Substitutions in an antibody Fv against a Ruficoccus DUF3253 domain-containing protein

Target sequence: MDEAKMRRVIFGVTRERGESGTACPSDAARKISPYKWRALMPQIIGAARRMAADGEIVMVQNGQPVDPATAKGAFRLRLPPGKF

Starting antibody: VH: DVQLQESGPSLVKPSQTLSLTCSVTGDVLPPRRWSWIRKFPGNRLEYMGYVSSPDGTYYNPSLKSRISITRDTSKNQYYLDLNSVTTEDTATYYCANNAFNYWGQGTLVTVSA VL: DIVLTQSPATLSVTPGNSVSLSCRASQSSESFLHWYQQKSHESPRLLIKYPSFLYSGIPSRFRGRGRGTRFRLSINSVETEDFGMYFCQQFVAKPRTFGGGTKLEIK

Modelled complex:
């Protein structure tokens, strides 16, 4: 799947939550393919981690930013602070 | 891996415009924001601003109307213009990606008569 | 602007000893603080993110801690390659700001 498209959708669903809100990676997967979104999850999660590594979004677990390279388990996404 | 390289004149006269180019190469998708940072003599770092996609800029209020950061995405180049420079603008100038994990090598710009 | 005050300004250490560097923020930076190393004639190098996560390739002797207004960078058993400048940087508020730096030098 096109990396640029995945990143646009991930950022889009994250932005829809506002500056203090969070989105799940599955929100992006469902927007791309409502019926087969589970099959997209590995790609979407990978893209989200790369975006977080690039500083475009922030991965969050238990309300705190975490490092995309080492964090394990489910995570949510938010906008980086001070961007608006 | 992403590589950044600053280029431009190393000497600028007071009252003129300092203009620098950041050229980005590599096989990694570009981040949405590209920043300029400068380091003064004495090791003080100052964040200058960014340009992003889609259209967006941010400029440090300390630089206000003197600064312009623009881009040419077809050339993968990002530009810094700083107007009306004084000797206090003498610094090493860096470009960096949004996460600050990729930095250019830096270019020293001296402002003197 | 959020002012980051780093102390000490200079820290002289014999290789093999451990050190701790301080960064204090004038307003809460939450967990949005990074640490950078800059050696002479080099660009800054990202060391630690969200002040406790080591960036890829950074040796485990580096450790960051803190949240809010007080942050620390520790180097366990300093090696000769570690000498140089260390900067903290916040990105919780615009503009992003850097601390004044700590120079780590050989004793």
């Amino acid at each position: 799947m096109d990396e640029a498209k995945m990143r646009r959708v991930i950022f889009g669903v994250t932005r829809e939550r506002g500056e203090s809100g969070t989105a799940c990676p599955s929100d992006a997967a469902r927007k791309i393919s409502p019926y087969k979104w589970r099959a997209l999850m590995p790609q979407i999660i990978g893209a989200a981690r790369r975006m977080a590594a690039d500083g475009e979004i922030v991965m969050v677990q238990n309300g705190q930013p975490v490092d995309p390279a080492t964090a394990k388990g489910a995570f949510r996404l938010r906008l980086p602070p001070g961007k608006f | 891996d992403v590589q950044l390289q600053e280029s431009g004149p190393s000497l600028v006269k007071p009252s003129q415009t300092l203009s620098l180019t950041c050229s980005v190469t590599g096989d990694v998708l570009p981040p949405r924001r590209w920043s300029w940072i400068r380091k003064f003599p004495g090791n003080r770092l100052e964040y200058m601003g960014y340009v992003s996609s889609p259209d967006g800029t941010y400029y440090n209020p300390s630089l206000k109307s003197r600064i312009s950061i623009t881009r040419d995405t077809s050339k993968n180049q990002y530009y810094l213009d700083l107007n009306s420079v004084t000797t206090e603008d003498t610094a090493t100038y860096y470009c960096a990606n949004n996460a600050f994990n990729y930095w250019g090598q830096g270019t020293l710009v001296t402002v003197s008569a | 602007d959020i002012v980051l005050t780093q102390s000490p300004a200079t820290l002289s250490v014999t290789p093999g000893n451990s050190v701790s560097l301080s960064c204090r923020a004038s307003q809460s930076s939450e967990s949005f603080l990074h640490w950078y190393q800059q050696k002479s004639h080099e660009s800054p190098r990202l060391l630690i993110k969200y002040p406790s996560f080591l960036y890829s390739g950074i040796p485990s002797r580096f450790r960051g801690r803190g949240r809010g207004t007080r942050f620390r960078l520790s180097i366990n058993s300093v090696e000769t390659e570690d000498f140089g400048m260390y900067f903290c940087q916040q990105f919780v508020a615009k503009p992003r700001t850097f601390g004044g730096g700590t120079k780590l030098e050989i004793k």

Heavy- and light-chain residues carry the prefixes H: and L:, target residues carry none, and numbering is sequential along each chain. The starting heavy chain met D54, G55 and E56, at the end of a helix, and K83, near the target's C-terminus. The light chain covered V58, the Q64–D67 loop, P81 and K83. All structures and outcomes were computed from predicted complexes, not measured.

1. The first variant was H:R32K/H:S52W/L:R96P. H:R32 had formed a salt bridge with E56, while the other two residues had no stable target contact. Here the substitutions raised predicted binding greatly, and all three were carried forward. H:K32 paired with D54, H:W52 packed on F11, and H:D27 gained a salt bridge with R7. Covering an exposed aromatic ring and adding a charge pair probably helped, although no substitution could be credited alone.

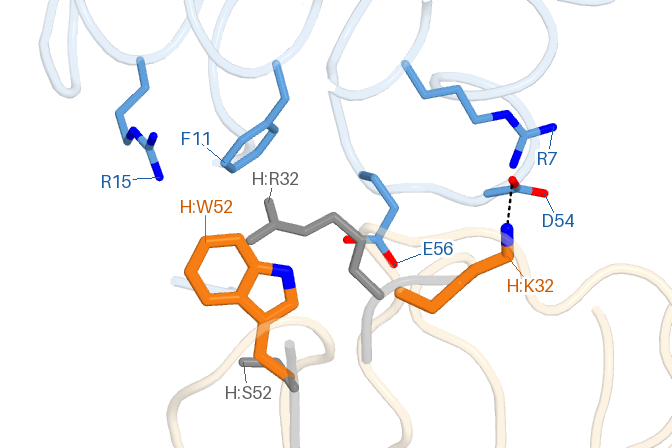
H:R32K and H:S52W beside R7, F11, D54 and E56, with old side chains gray, new ones orange and target residues blue. Throughout, dashed lines are the polar contacts of just the one model drawn; the discussion ignores those that don't recur across predictions.

2. In H:P30Q/H:W52S/H:A99H, the original proline had grazed R7, the tryptophan had covered F11, and the alanine had made a backbone hydrogen bond with D54. When this variant was modeled, the complex was greatly destabilized. No reliable binding mode emerged, so lost F11 packing and crowding near D54 were only possible explanations.

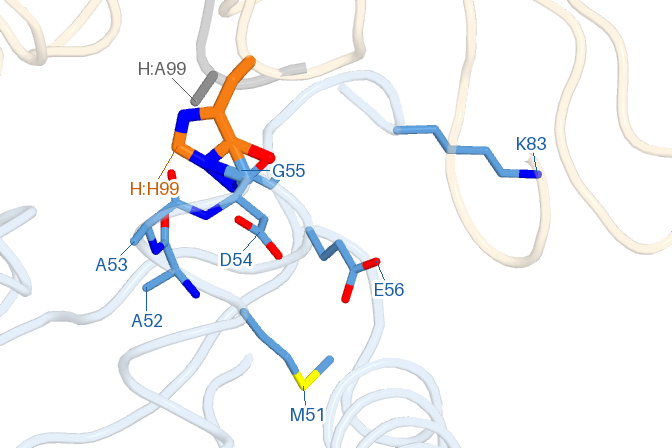
H:A99H near A53, D54, G55 and E56.

3. H:R33Y/H:Y50F/L:Y50N replaced an arginine paired with E56, a heavy-chain tyrosine on F84, and a light-chain tyrosine on P65 and V66. Against the target, the variant was a predicted regression from the best design so far. H:Y33 reached F11, R15 and F84, and H:F50 stayed on F84, but L:N50 lost contact. The new packing apparently could not repay that loss and the broken salt bridges to E56 and R7.

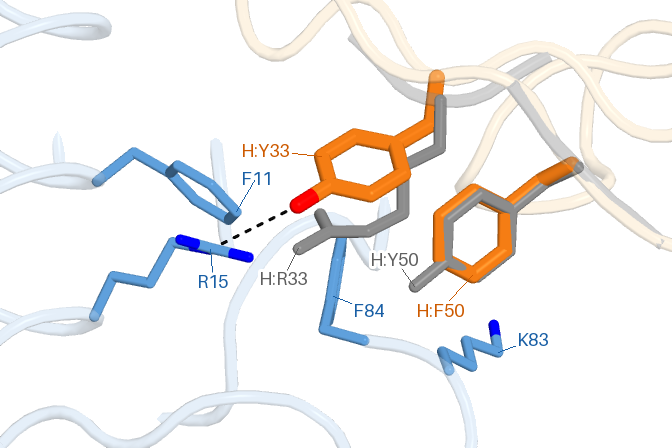
H:R33Y and H:Y50F near F11, R15 and F84, with the old binder laid onto the new pose.

4. H:K32Y/L:F91R/L:K94Q changed the partner of D54, a ring skimming P81 and G82, and a lysine against G82 and F84. This variant was predicted to bind far less favorably than the best design so far. H:Y32 and L:R91 made only glancing contacts, and L:Q94 kept G82 alone. Tyrosine could not replace the charge pairing with D54, a likely cost alongside the lost H:D27–R7 bridge.

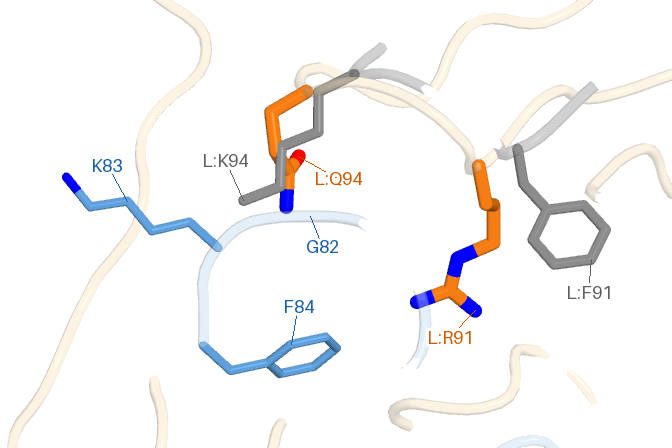
L:K94Q and L:F91R beside G82, K83 and F84.

5. Before H:L29I/H:Y50E/H:N97T, the leucine had packed on E3 and R7, the tyrosine had rested on F84, and the asparagine had brushed D54. Here predicted binding fell sharply. The complex could not be placed with confidence, leaving the cause unclear, though glutamate would be a poor partner for the F84 ring.

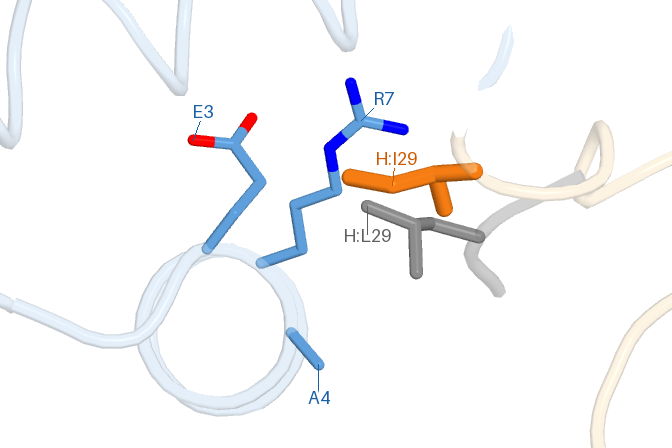
H:L29I near E3, A4 and R7, with the variant laid onto the earlier design's pose.

6. The next variant was H:N98F/L:S31Y/L:F53I. H:N98 had hydrogen-bonded to the G55 backbone, L:S31 had done so to Q64, and L:F53 had lain on V66 and D67. When modeled, the complex was much less stable. Both light-chain positions kept their partners, while H:F98 spread over E56, P80, K83 and F84. Losing the G55 hydrogen bond and the H:D27–R7 bridge may have outweighed the added packing.

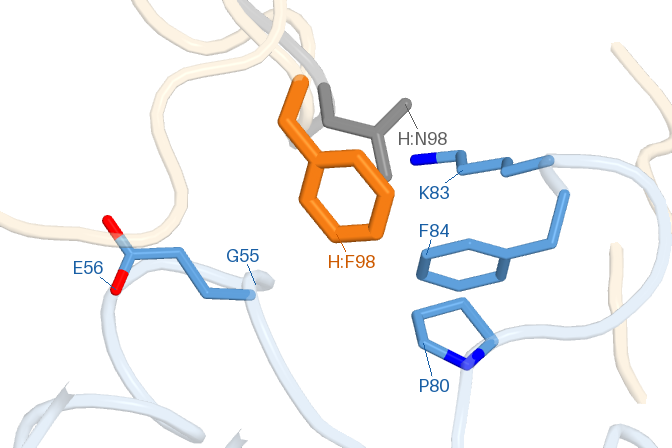
H:N98F among G55, E56, P80, K83 and F84, with the old binder laid onto the new pose.

7. H:Y50H/H:A99P/L:F91Y altered the tyrosine on F84, the alanine bonded to the D54 backbone, and the ring near P81. The prediction was a large step back from the best design so far. H:H50 moved to K83, and L:Y91 packed on P80. H:P99 still touched D54, but proline has no backbone NH to donate, which plausibly explained the missing hydrogen bond and part of the decline.

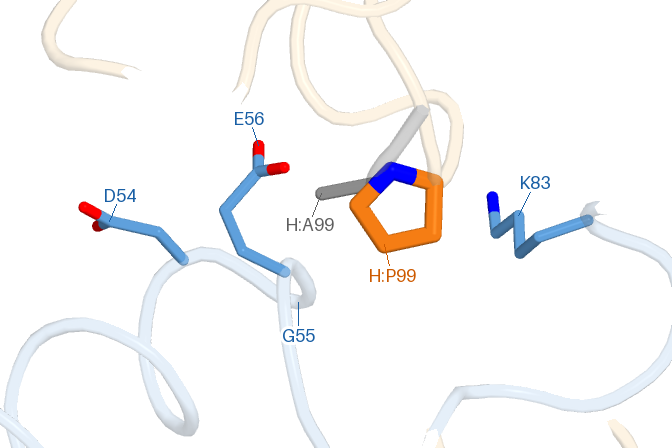
H:A99P near D54, G55 and E56, with the old binder laid onto the new pose.

8. H:Y50M/H:N101M/L:V92W replaced the tyrosine on F84 and two peripheral residues, H:N101 near A53 and L:V92 near P81 and G82. The variant's computed binding was less favorable than that of the best design so far. The new side chains packed on F84, D54 and P81, respectively. However, H:D27 and H:L29 lost their polar links to R7, suggesting that the extra bulk had disturbed the fit elsewhere.

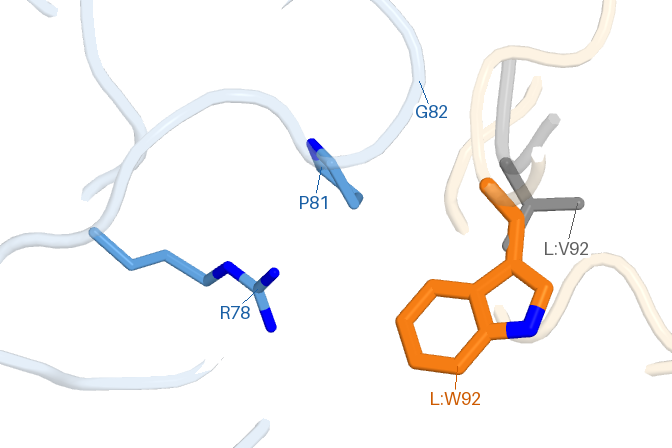
L:V92W beside R78, P81 and G82.

9. In H:P31Y/L:Y50R/L:F91L, the proline had sat against F11 and M51, the tyrosine against P65 and V66, and the phenylalanine loosely by P81 and G82. Here the substitutions lowered expected binding steeply. The model gave no dependable arrangement, so contacts could not explain the result, though two well-seated rings had been replaced at once.

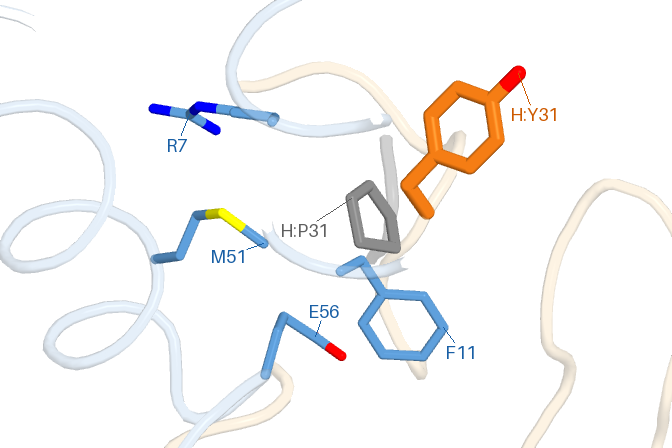
H:P31Y near R7, F11 and M51, with the variant laid onto the earlier design's pose.

10. L:F32Y/L:F53I/L:K94R changed residues that had packed on P65 and P81, on V66 and D67, and on G82 and F84, respectively. When this variant was modeled, the complex was stabilized, and it became the best design so far. All three positions kept their partners. L:R94 and H:Y50 each added a hydrogen bond to the F84 backbone, and H:W52 reached R15. A firmer hold on the target's tail was the likely benefit, though the substitutions were not tested singly.

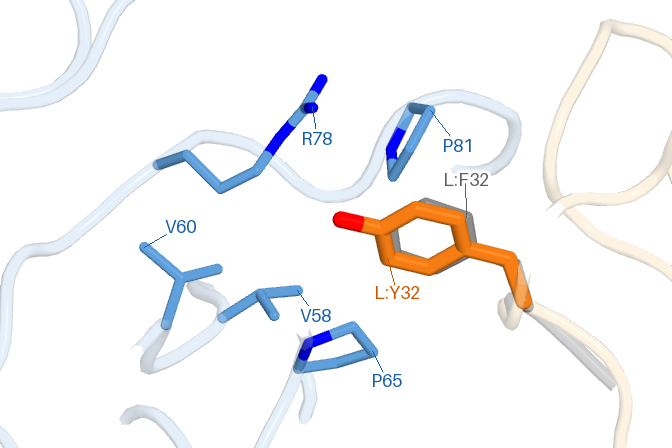
L:F32Y near V58, P65, R78 and P81.

11. H:N98F/L:S31Y/L:V92N was built on that new design, where H:N98 had bonded to G55 and K83, L:S31 to Q64, and L:V92 had skimmed P81 and G82. The variant was a predicted regression. L:Y31 added packing on Q64, and L:N92 remained peripheral. H:F98 packed on P80, K83 and F84 without either hydrogen bond, and the H:D27–R7 bridge disappeared. Nonpolar contact again seemed a poor exchange for polar bonds.

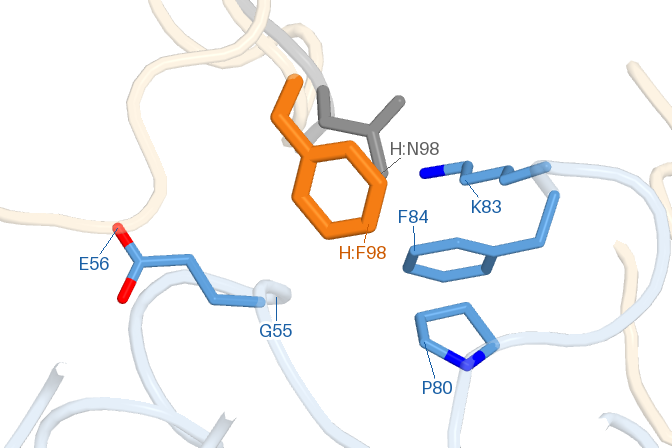
H:N98F near G55, P80, K83 and F84, with the old binder laid onto the new pose.

12. H:N98F/H:N101V/L:S31Y replaced the same partners of G55 and Q64, along with the asparagine grazing A53. Simulations predicted that it would bind less favorably than the best design so far. H:F98 packed broadly and H:V101 brushed D54, but H:A99 lost its bond to D54 and H:Y50 left F84. The ring may have displaced its neighbors, although H:N98F always came with L:S31Y, so their effects could not be separated.

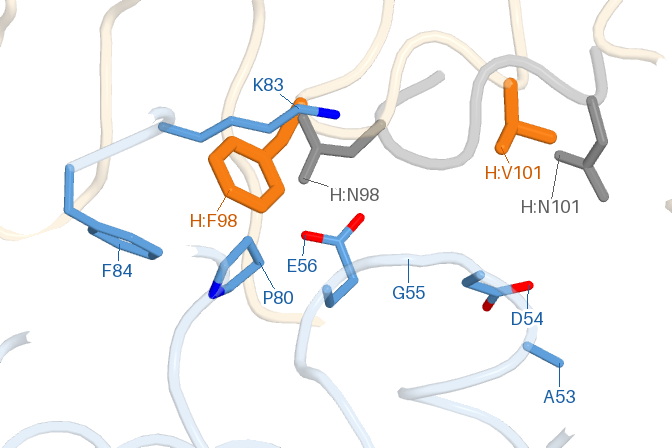
H:N98F and H:N101V beside D54, G55, E56, K83 and F84.

13. H:R33G/H:S53F/H:G56D changed an arginine that by then touched F11, E56, K83 and F84, plus two residues without lasting contacts. Here predicted binding dropped markedly. H:G33 retained only a backbone hydrogen bond to E56, while H:F53 and H:D56 scarcely reached the target. Removing a side chain that supplied both charge and packing was probably the main cost.

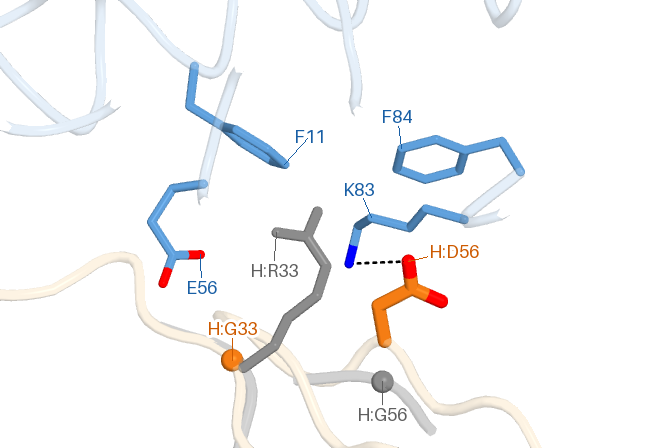
H:R33G and H:G56D near F11, E56, K83 and F84.

14. Before H:P30A/H:K32E/H:N98K, the proline had brushed R7, the lysine had paired with D54, and the asparagine had linked G55 and K83. When modeled, the complex was strongly destabilized. The binder shifted, H:E32 lost contact, and H:A30 and H:K98 only grazed the target. Placing a negative charge where D54 had met a positive one likely contributed.

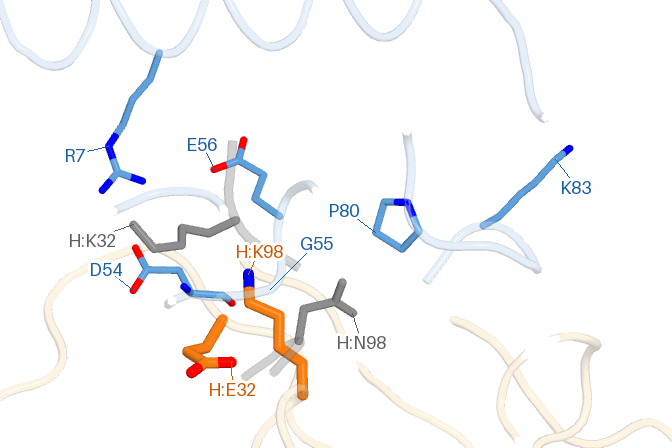
H:N98K and H:K32E near R7, D54, G55, E56 and K83.

15. H:R33F/H:Y50K/H:N98P replaced the salt-bridge partner of E56, the tyrosine bonded to F84, and the asparagine bonded to G55. The prediction was a step down from the best design so far. H:F33 still packed on F11, E56 and F84, and both H:K50 and H:P98 bonded to K83. The E56 salt bridge and G55 hydrogen bond were gone, suggesting that packing covered only part of these residues' roles.

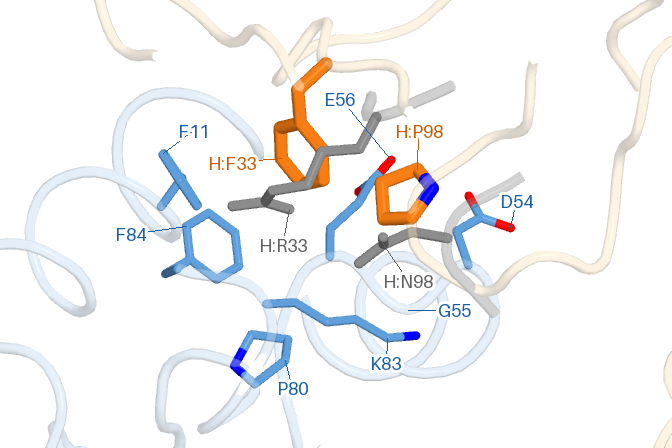
H:R33F and H:N98P among F11, G55, E56, K83 and F84.

16. In H:A99P/L:I53L/L:P96V, the alanine had bonded to D54, the isoleucine had covered V66 and D67, and the proline had skimmed G82 and K83. This variant was expected to bind much less favorably than the best design so far. H:P99 touched only G55, L:L53 kept only D67, and L:V96 stayed marginal. As in variant 7, losing the backbone hydrogen bond to D54 was a plausible cause.

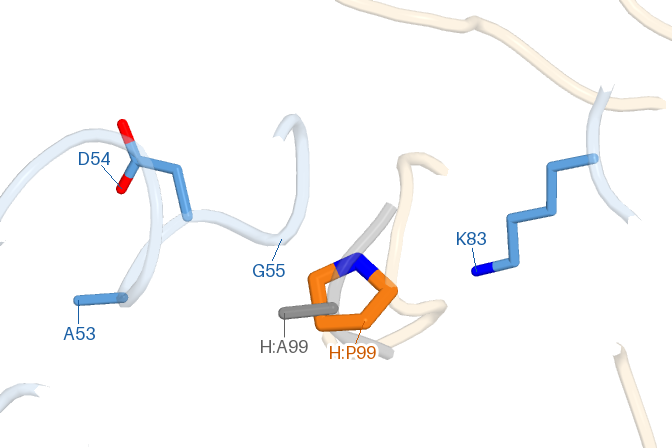
H:A99P near A53, D54 and G55.

17. L:Y32W/L:F91Y/L:P96D changed the tyrosine on P65 and P81, a phenylalanine now seated against P80–K83, and the proline near G82. Here expected binding fell substantially. L:W32 gained V58 and R78, but L:Y91 kept only P81 and L:D96 made no stable contact. H:R33 and H:N98 also lost their bonds to K83, so the larger rings or the new charge may have unseated the tail.

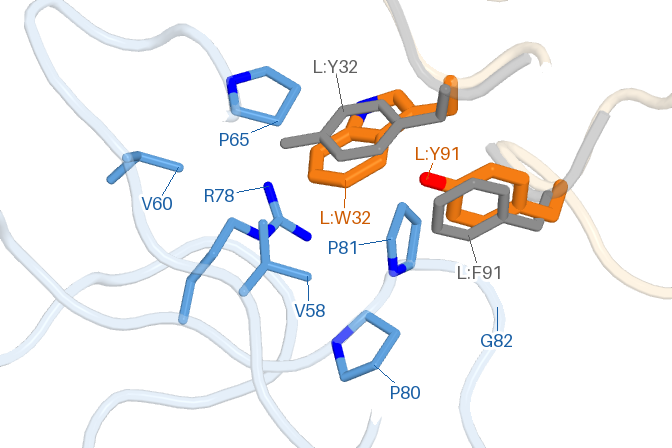
L:Y32W and L:F91Y near V58, P65, R78, P81 and G82.

18. H:R33D/H:N97I/H:A99F replaced the arginine paired with E56, an asparagine brushing D54, and the alanine bonded to D54. When modeled, the complex was severely destabilized. The binder moved, with H:D33 pairing with K83, H:I97 out of contact, and H:F99 on G55, P80 and K83. Charge reversal near E56 and bulk near D54 probably both disfavored the earlier fit.

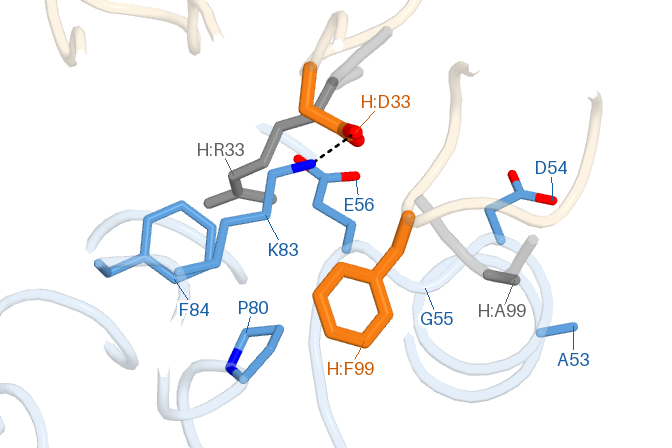
H:R33D and H:A99F near D54, G55, E56, P80 and K83.

The best design overall was variant 10, which combined H:R32K/H:S52W/L:R96P with L:F32Y/L:F53I/L:K94R. Its interface was predicted with confidence, and it was expected to bind far better than the starting antibody.

Final sequences: VH: DVQLQESGPSLVKPSQTLSLTCSVTGDVLPPKRWSWIRKFPGNRLEYMGYVWSPDGTYYNPSLKSRISITRDTSKNQYYLDLNSVTTEDTATYYCANNAFNYWGQGTLVTVSA VL: DIVLTQSPATLSVTPGNSVSLSCRASQSSESYLHWYQQKSHESPRLLIKYPSILYSGIPSRFRGRGRGTRFRLSINSVETEDFGMYFCQQFVARPPTFGGGTKLEIK

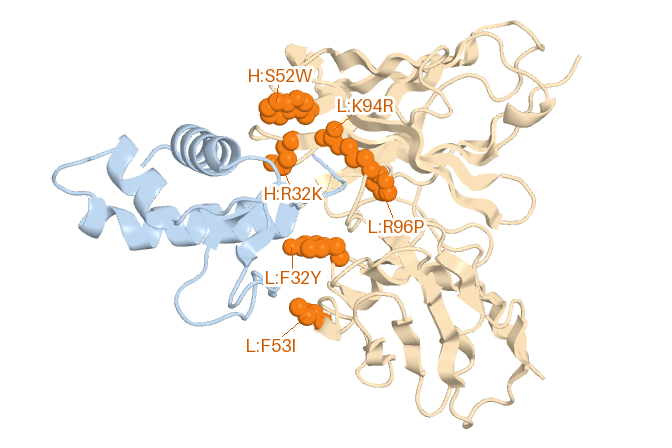
The whole final complex, with the target pale blue, the binder pale orange and side chains that differ from the start as orange spheres.

Because substitutions came in groups, preferences at single positions remained inferences. On the heavy chain, the predictions favored complementary charges: H:D27 opposite R7, H:K32 opposite D54, and H:R33 opposite E56. They also favored tryptophan at H:52 over F11, tyrosine at H:50 on F84, and the compact H:N98 and H:A99, which hydrogen-bonded to the backbone at G55 and D54.

On the light chain, they favored aromatic rings at L:32, L:50 and L:91 against the target's prolines, and arginine at L:94 bonded to the F84 backbone. They disfavored removing or reversing the charges at H:32 and H:33, placing proline or a bulky ring at H:98 or H:99, and adding packing at the expense of existing hydrogen bonds and salt bridges.